# Shaping an antibody interface against a TfoX N-terminal domain-containing protein

The surface that this antibody Fv covered on its target, a TfoX N-terminal domain-containing protein, was built from short strands and loops, with aromatic and methionine side chains lying among lysines and arginines. All structures and effects on binding described here came from a structure prediction model, so they are plausible estimates and not measurements.

Target sequence: MDVTNSNADAINTYNELAQELAATNDDVTLGKMFGMPCINVNRKAFAGLFQDDMVFKLTGDAHAQALQLEGARLFDPSNMGRPMKEWVQVPFAHAASWAGMAAHALAYVGKR

Starting antibody: VH: EVTLKESGPALVKPTQTLTLTCTFSGFSLSTAGIGVGWIRQPPGKALEWLANIYSNDDKDYNPSLKNRLTISKDTSKNQVVLTMTNMDPVDTATYYCARIYMTRFDVWGQGTMVTVSS VL: DIQMTQSPSSLSASVGDRVTITCLASEDNDLGFAWYQQKPGKAPKLLIYAAKILESGVPSRFSGSGSGTDYTLTISSLQPEDFATYYCQQAANYQVTFGGGTKVEIK

Folding the sequences together gives this model.
């Protein structure tokens, strides 16, 4: 089974967003956690790439709006019904919304 | 059942290169979100992370040791190999391999003791 | 570089006591934060991952909490089998770092 092409667009879209955020915000850095690409503000993770999807640390209206997207769900890294309450997994099908969610996550996590 | 087992020499002389093999079963390194890491523990001391390798062949190394470490995998043999150069008596430790499952080391091998002495 | 300050380095407690162990992490990434238990002569065993999620088969007396850079492992009612050394672990910025460990001894 060739799995390489199914992720290419998601990876490219994530990388373009992440690099733009780092280039336009002095406090934003790119990193990885157990091989998972992530985006940090002042060493605090606010977004990342999980498989073909992005995960965002969100609160308030942004959190609720993200969960309204078809296929979006609270991030459950074990897939055992124990999701993380502030992290929302947003499918690649909604990649047009990723930049807006990243901006909200950056604002939320950056002020902490 | 997921299992990992470390193998390699119990005794290494200073300046020699240590090669450790992690042989595992019950999972495949071809699966996304899966990896294998190496951690060591000197007698009576804390755990120290060495290196990770992931299913996509990405690698991370402890920055204080990165010039001495090389990690590789053979997915068809269910093996991960760690090489550590220029061994010194301070490197005497129990060496563990452990499965990385998404965000954690969820299953550990029993460990293998490596003594570095003349 | 990731730095971790785990405290206390050791403690003595009685069966039934509430025990709290703290890690101060230089990175704030709850996704990559975990707690491990290690008994003498044995490999570490995962207790808690993603700061708060109990690994399958771990007794409910264990709990994790964390906000920002402060993470806490709590044992609500210490049992004789909980005599062990506990390690926190952070994964962030291409690195994994363990805390220095907390040895829990039964009085």
């Amino acid at each position: 089974m060739d799995v390489t092409n199914s992720n290419a667009d998601a990876i490219n879209t994530y990388n373009e967003l992440a690099q733009e955020l780092a280039a336009t915000n002095d406090d934003v850095t790119l990193g990885k956690m157990f091989g998972m690409p992530c985006i940090n503000v002042n060493r605090k993770a606010f977004a990342g790439l999980f498989q073909d999807d992005m995960v965002f640390k969100l609160t308030g209206d942004a959190h609720a709006q993200a969960l309204q997207l078809e296929g979006a769900r609270l991030f459950d890294p074990s897939n055992m019904g124990r999701p993380m309450k502030e992290w929302v997994q947003v499918p690649f099908a909604h990649a047009a919304s990723w930049a807006g969610m990243a901006a909200h996550a950056l604002a939320y996590v950056g002020k902490r | 059942e997921v299992t990992l087992k470390e193998s390699g020499p119990a005794l290494v002389k200073p300046t020699q290169t240590l090669t450790l093999t992690c042989t595992f079963s019950g999972f495949s390194l071809s699966t996304a979100g899966i990896g294998v890491g190496w951690i060591r523990q000197p007698p009576g001391k804390a755990l120290e992370w060495l290196a990770n390798i992931y299913s996509n062949d990405d690698k991370d190394y402890n920055p204080s040791l990165k010039n001495r470490l090389t990690i590789s995998k053979d997915t068809s043999k269910n093996q991960v190999v760690l090489t550590m150069t220029n061994m010194d008596p301070v490197d005497t430790a129990t060496y563990y391999c452990a499965r990385i499952y998404m965000t954690r080391f969820d299953v550990w091998g029993q460990g293998t003791m490596v003594t570095v002495s003349s | 570089d990731i730095q971790m300050t785990q405290s206390p380095s050791s403690l003595s407690a009685s069966v039934g006591d509430r025990v709290t162990i703290t890690c101060l992490a230089s990175e704030d990434n709850d996704l990559g934060f975990a707690w491990y238990q290690q008994k003498p002569g044995k490999a570490p065993k995962l207790l808690i991952y993603a700061a708060k999620i109990l690994e399958s088969g771990v007794p409910s007396r264990f709990s994790g909490s964390g906000s920002g850079t402060d993470y806490t492992l709590t044992i609500s009612s210490l049992q004789p089998e909980d005599f062990a050394t506990y390690y926190c672990q952070q994964a962030a910025n291409y690195q994994v770092t363990f805390g220095g460990g907390t040895k829990v001894e039964i009085k």

Numbering ran sequentially along each chain and followed no antibody scheme. At the start, target Phe34 sat in a loop held by both antibody chains. Light-chain CDR-L1 lay against target Met33, Phe75 and Met84, while binder aspartates paired with target Lys32 and Lys57. Each design was made from and compared with the reference, meaning the best design so far.

## 1. Light-chain A91G

Light-chain Ala91, in CDR-L3, rested against target Phe34. Changing it to glycine gave a poorer predicted binder, and the starting antibody remained the reference. Glycine only grazed target Met33 and Phe34, and light-chain Asp30 lost its hydrogen bond to target Trp87. Even a single methyl group probably helped to enclose the phenyl ring.

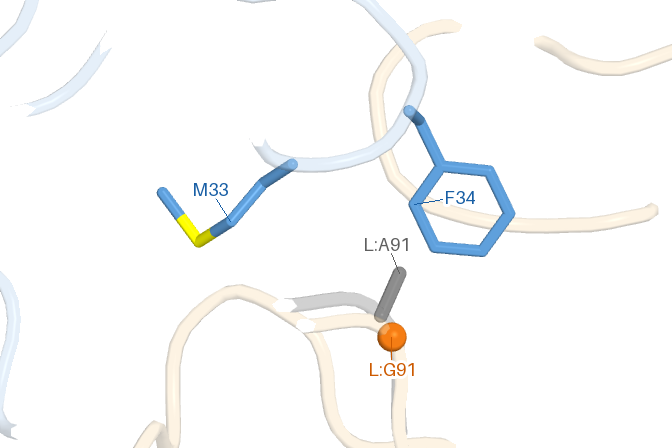
Light-chain A91G beside target Met33 and Phe34, with the old side chain gray, the new one orange and target residues blue. The close-ups each come from a single predicted structure, whose polar contacts are dashed; the discussion ignores those that don't recur across predictions.

## 2. Heavy-chain A32S and light-chain Y94N

Heavy-chain Ala32, in CDR-H1, had no lasting target contact. Light-chain Tyr94, in CDR-L3, lay against target Gly31 and Lys32 and paired backbones with the latter. The design ranked better and became the reference.

The asparagine kept that pairing and added a hydrogen bond to the same lysine's backbone, while the serine found no steady partner. Heavy-chain Thr103 also met target Met33. A small amide may suit an exposed strand edge, although the changes were not tested separately.

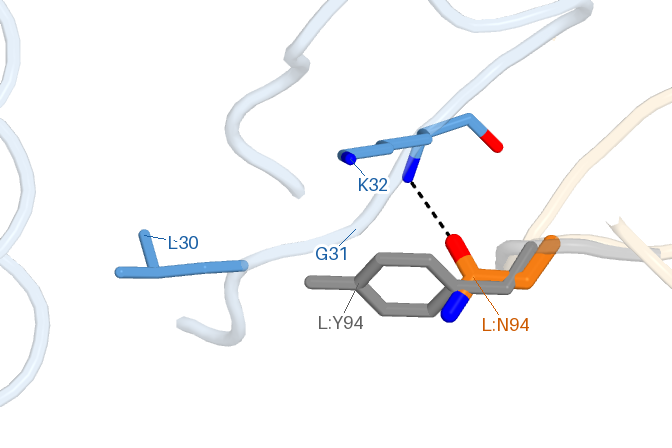
Light-chain Y94N beside target Leu30, Gly31 and Lys32.

## 3. Light-chain I53E

Light-chain Ile53, in CDR-L2, touched target Arg82 and Met84. Glutamate here was computed to be unfavorable and was dropped. It formed no salt bridge with the arginine and merely brushed target Pro83, while CDR-L1 lost contacts with target Ala45 and Trp87. Nonpolar packing apparently mattered more here than an opposite charge.

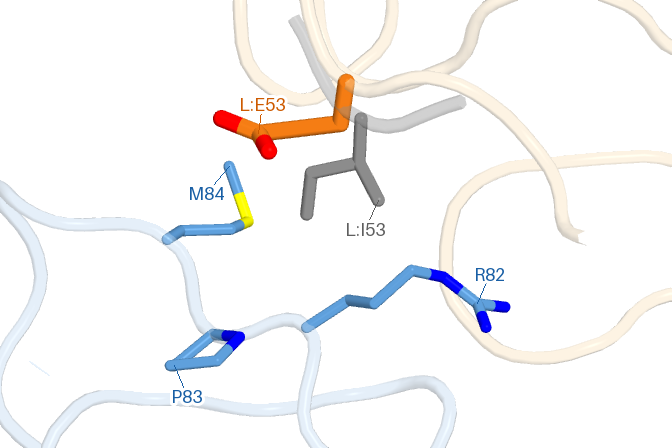
Light-chain I53E near target Arg82, Pro83 and Met84.

## 4. Light-chain N94Y and V96W

Light-chain Asn94 bonded to the backbone of target Lys32, and light-chain Val96 bordered target Phe34. With both made aromatic, the design ranked far worse and was discarded. No reliable placement on the target emerged. Tyrosine had been accommodated in the starting antibody, so crowding by tryptophan was a plausible but unproven cause.

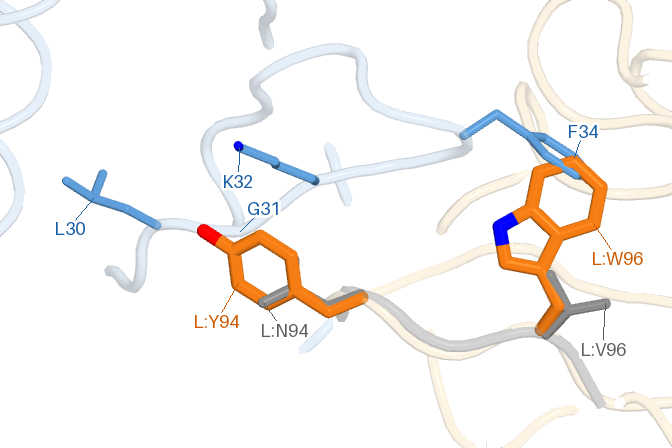
Light-chain N94Y and V96W laid onto the reference pose, with target Leu30, Gly31, Lys32 and Phe34.

## 5. Heavy-chain T103M and light-chain L31W

Heavy-chain Thr103, in CDR-H3, contacted target Met33 and Pro77. Light-chain Leu31, in CDR-L1, nestled among target Met33, Phe75, Met84 and Trp87. The enlarged variant was expected to be a weaker binder and was not kept.

Both new residues reached target Met36, and the tryptophan also reached target Val55. However, CDR-L1 lost its salt bridge to target Lys57 and its hold on target Ala45. The added bulk may have displaced the loop.

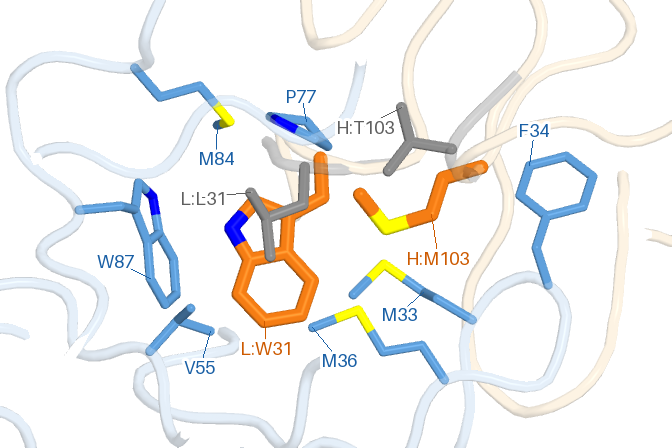
Light-chain L31W and heavy-chain T103M among target Met33, Phe34, Met36, Val55, Pro77, Met84 and Trp87.

## 6. Light-chain L31R and I53L

Arginine replaced light-chain Leu31 in that same hydrophobic pocket, and leucine replaced light-chain Ile53 beside target Arg82 and Met84. The pair was computed to be strongly unfavorable, leaving the reference in place. The complex could not be modelled with confidence. Burying a charge seemed a likelier problem than exchanging two aliphatic isomers, though neither change was isolated.

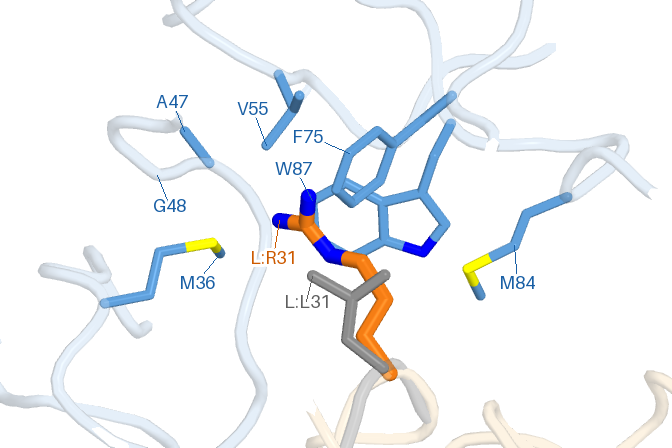
Light-chain L31R laid onto the reference pose, with target residues including Met36, Val55, Phe75, Met84 and Trp87.

## 7. Heavy-chain D58S

Heavy-chain Asp58, in CDR-H2, formed a salt bridge with target Lys32. The serine variant ranked worse, so aspartate stayed. Serine still made a hydrogen bond to the lysine, but a neutral hydroxyl presumably could not replace the attraction between opposite charges.

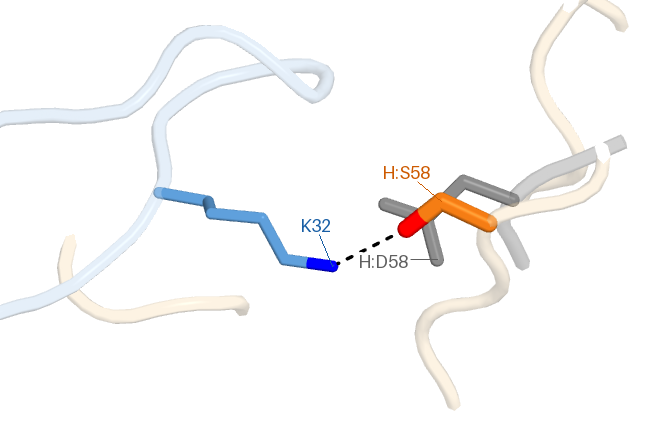
Heavy-chain D58S beside target Lys32.

## 8. Heavy-chain Y54G and R104A

Heavy-chain Tyr54, in CDR-H2, covered target Phe34 and Gly35, whereas heavy-chain Arg104, in CDR-H3, only skimmed target Phe34, Pro77 and Ser78. Truncating both gave a much poorer predicted binder, which was set aside. Its position on the target was uncertain. Losing the ring may have opened a wall of the Phe34 site, and the arginine may have supported its own loop.

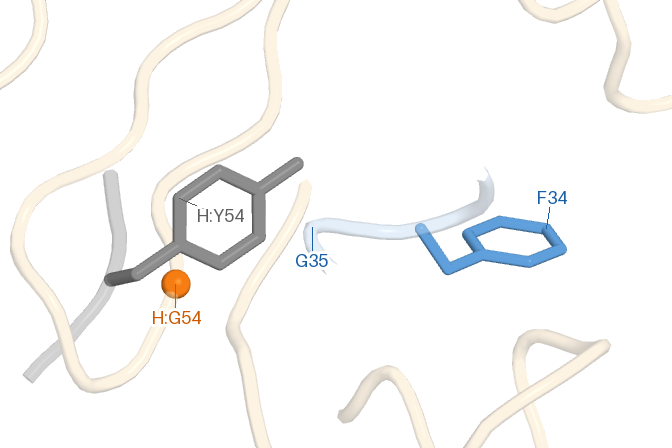
Heavy-chain Y54G beside target Phe34 and Gly35.

## 9. Heavy-chain R104P and light-chain N94Y

Proline replaced the lightly engaged heavy-chain Arg104, and tyrosine replaced light-chain Asn94 at the backbone of target Lys32. This design ranked far worse and was not retained. No dependable complex was available to explain why. Proline restricts the backbone and could have distorted CDR-H3, adding to any cost of losing the asparagine.

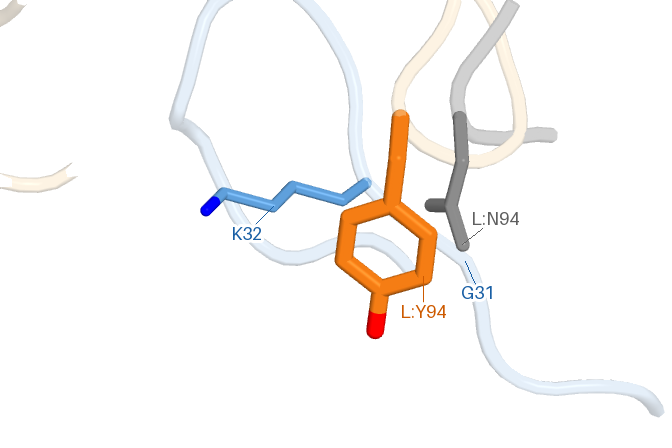
Light-chain N94Y beside target Gly31 and Lys32.

## 10. Heavy-chain M102R and light-chain K52S

Heavy-chain Met102, in CDR-H3, leaned on target Phe50 and Pro77, while light-chain Lys52, in CDR-L2, had no steady partner. The result was a better predicted binder, and both changes were carried forward.

Arginine kept the contact with target Phe50 and hydrogen-bonded to the backbone of target Pro77, and the serine remained unengaged. Arginine's long stem and polar tip may suit this mixed surface, but removing a lysine facing a basic patch could also have helped.

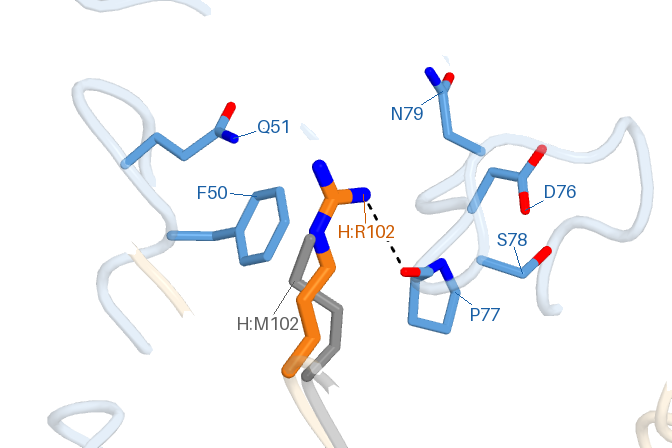
Heavy-chain M102R with target Phe50, Gln51 and the loop from Asp76 to Asn79.

## 11. Light-chain L31I

Light-chain Leu31, surrounded by target Met33, Phe75, Met84 and Trp87, became isoleucine. This design was expected to be a much stronger binder and became the reference.

Isoleucine touched the same residues. Light-chain Asn29 gained contact with target Met33, and target Arg112 traded a salt bridge with light-chain Asp28 for a hydrogen bond with light-chain Ser67. Branching closer to the backbone may have improved the fit without extra bulk or charge, but the contacts did not explain so large a gain.

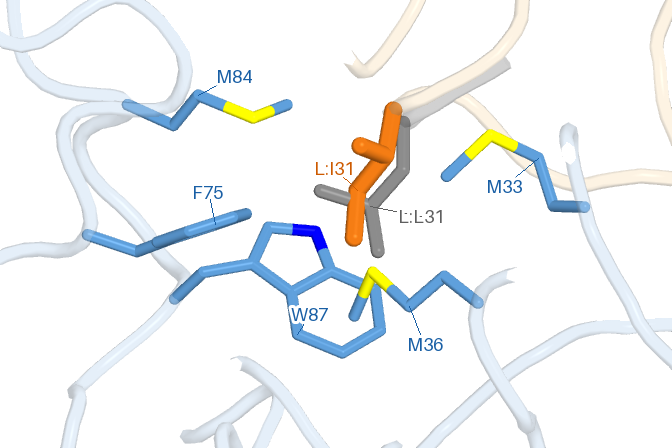
Light-chain L31I among target Met33, Met36, Phe75, Met84 and Trp87.

## 12. Heavy-chain S30M and light-chain E27I

Heavy-chain Ser30, in CDR-H1, scarcely reached target Met1, and light-chain Glu27, in CDR-L1, lay along target Arg43. The design ranked about the same, so the reference stood. Methionine found no stable contact, while isoleucine still rested on the arginine. The glutamate's charge therefore seemed dispensable.

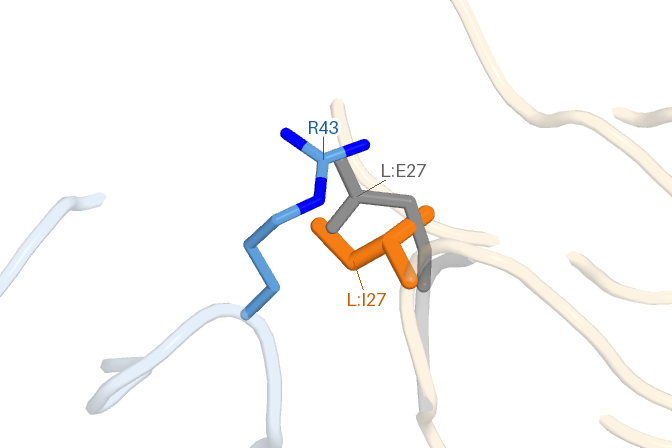
Light-chain E27I beside target Arg43.

## 13. Light-chain D30V and N93L

Light-chain Asp30 formed a salt bridge with target Lys57, hydrogen-bonded to target Trp87 and touched target Met84. Light-chain Asn93 paired backbones with target Lys32. Making both hydrophobic was computed to be highly unfavorable, and neither change survived. No trustworthy arrangement was found. Valine cannot supply the aspartate's polar bonds, which offered a likely reason, though leucine may have contributed.

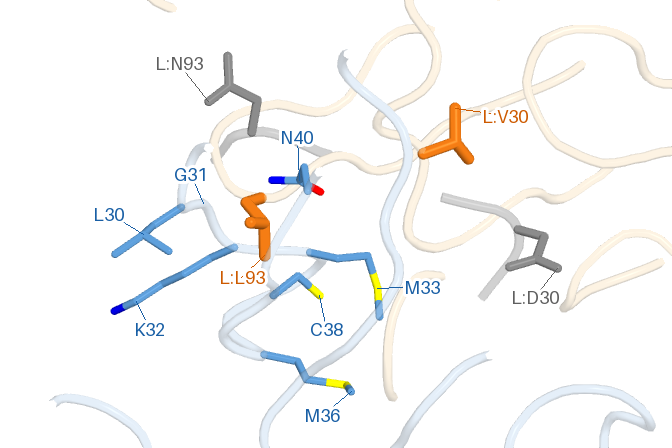
Light-chain N93L and D30V laid onto the reference pose, with target Leu30 through Met33, Met36, Cys38 and Asn40.

## 14. Heavy-chain Y54W

Heavy-chain Tyr54 lay against target Phe34 and Gly35 and hydrogen-bonded to the glycine's backbone. The tryptophan variant was expected to be a much weaker binder, so tyrosine stayed. Tryptophan preserved the packing but lost the hydrogen bond. This suggested that the site depended on tyrosine's particular shape and hydroxyl as well as on an aromatic surface.

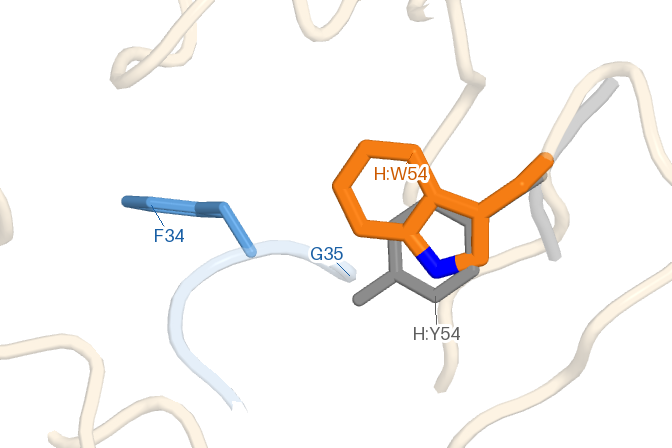
Heavy-chain Y54W beside target Phe34 and Gly35.

## 15. Light-chain D30S and N94Y

Light-chain Asp30 engaged target Lys57, Met84 and Trp87, and light-chain Asn94 held target Lys32. Replacing both produced a far poorer predicted binder, which was dropped.

Serine lost the salt bridge and hardly reached target Met84 and Trp87. Tyrosine lay over target Gly31 and Lys32 and kept the backbone pairing, but lacked the extra hydrogen bond. Polar losses at both positions probably contributed.

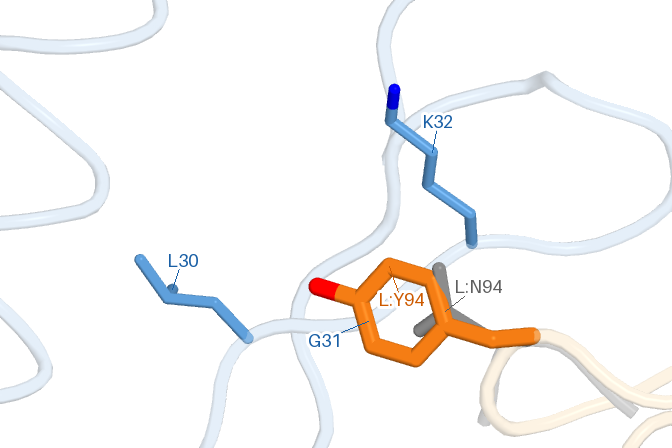
Light-chain N94Y with target Leu30, Gly31 and Lys32.

## 16. Heavy-chain G33N

Heavy-chain Gly33, in CDR-H1, made only glancing contact with target Thr4. Asparagine was computed to be roughly neutral and was not adopted. It met target Phe50 and hydrogen-bonded to target Gln51, while light-chain Ser67 lost its bond to target Arg112. The gains and loss may have cancelled.

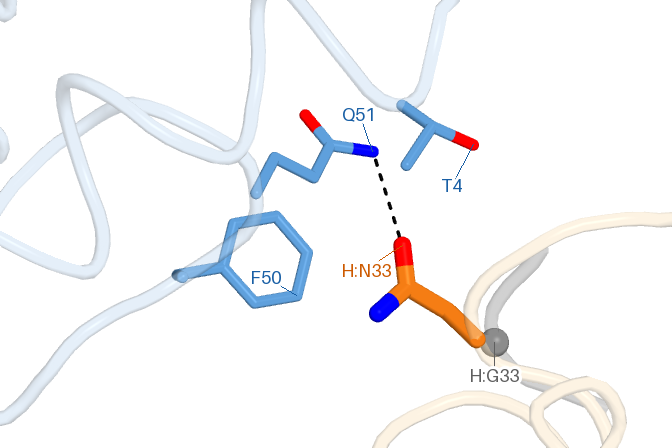
Heavy-chain G33N near target Thr4, Phe50 and Gln51.

## 17. Light-chain G32F and N93M

Light-chain Gly32, in CDR-L1, lightly touched target Met33 and Phe34, and light-chain Asn93 paired with the backbone of target Lys32. The design ranked far worse and was discarded.

Phenylalanine pressed against target Met33, Phe34 and Met36, while methionine lost the backbone pairing and met target Arg43. Light-chain Asp28 gained salt bridges but lost its backbone bonds to target Arg43 and Ala45. The larger side chains had probably pushed both loops out of register.

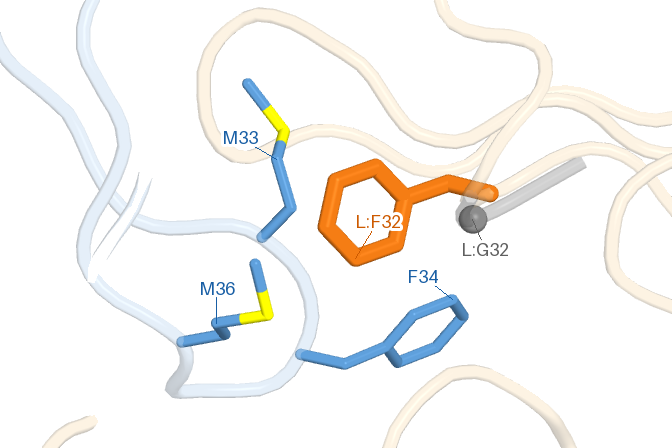
Light-chain G32F beside target Met33, Phe34 and Met36.

## The final design and what the target wanted

The best design overall was design 11, which ranked far better than the start and had a confidently predicted interface. It carried heavy-chain A32S and M102R with light-chain L31I, K52S and Y94N.

Final antibody: VH: EVTLKESGPALVKPTQTLTLTCTFSGFSLSTSGIGVGWIRQPPGKALEWLANIYSNDDKDYNPSLKNRLTISKDTSKNQVVLTMTNMDPVDTATYYCARIYRTRFDVWGQGTMVTVSS VL: DIQMTQSPSSLSASVGDRVTITCLASEDNDIGFAWYQQKPGKAPKLLIYAASILESGVPSRFSGSGSGTDYTLTISSLQPEDFATYYCQQAANNQVTFGGGTKVEIK

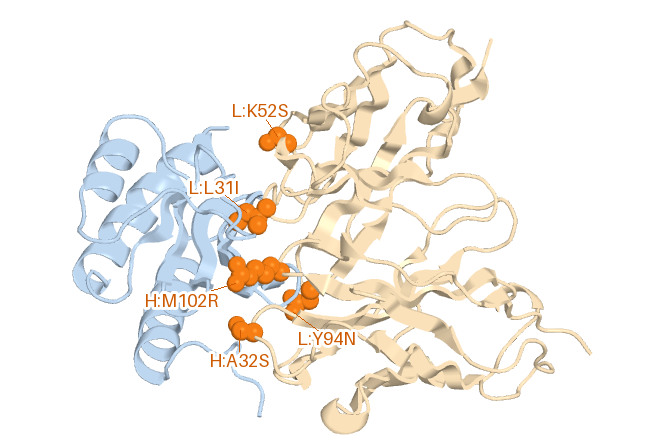
The whole final complex, with the target pale blue, the binder pale orange and side chains that differ from the start as orange spheres.

The predictions favored a close-fitting enclosure for target Phe34, formed by heavy-chain Tyr54, Ile100 and Phe105 and light-chain Gln89, Ala91 and Val96. They preferred isoleucine at light-chain position 31, among target Met33, Phe75, Met84 and Trp87, and a nonpolar side chain at light-chain position 53.

Around this core, they favored acidic partners for the target's lysines: heavy-chain Asp58 for Lys32 and light-chain Asp30 for Lys57. Backbone pairing through light-chain Asp28, Asn93 and Asn94 completed the interface. An amide at light-chain position 94 and arginine at heavy-chain position 102 also looked useful, although the evidence for these, as for light-chain Asp30, came from paired changes.

The predictions argued against trimming the Phe34 enclosure, replacing its tyrosine with tryptophan, or removing those acidic partners. Designs that added bulk at light-chain positions 31, 32 or 96, or charge at position 31, also fared poorly. Overall, they favored side chains that fitted the available space while leaving the backbone pairing and the lysine salt bridges intact.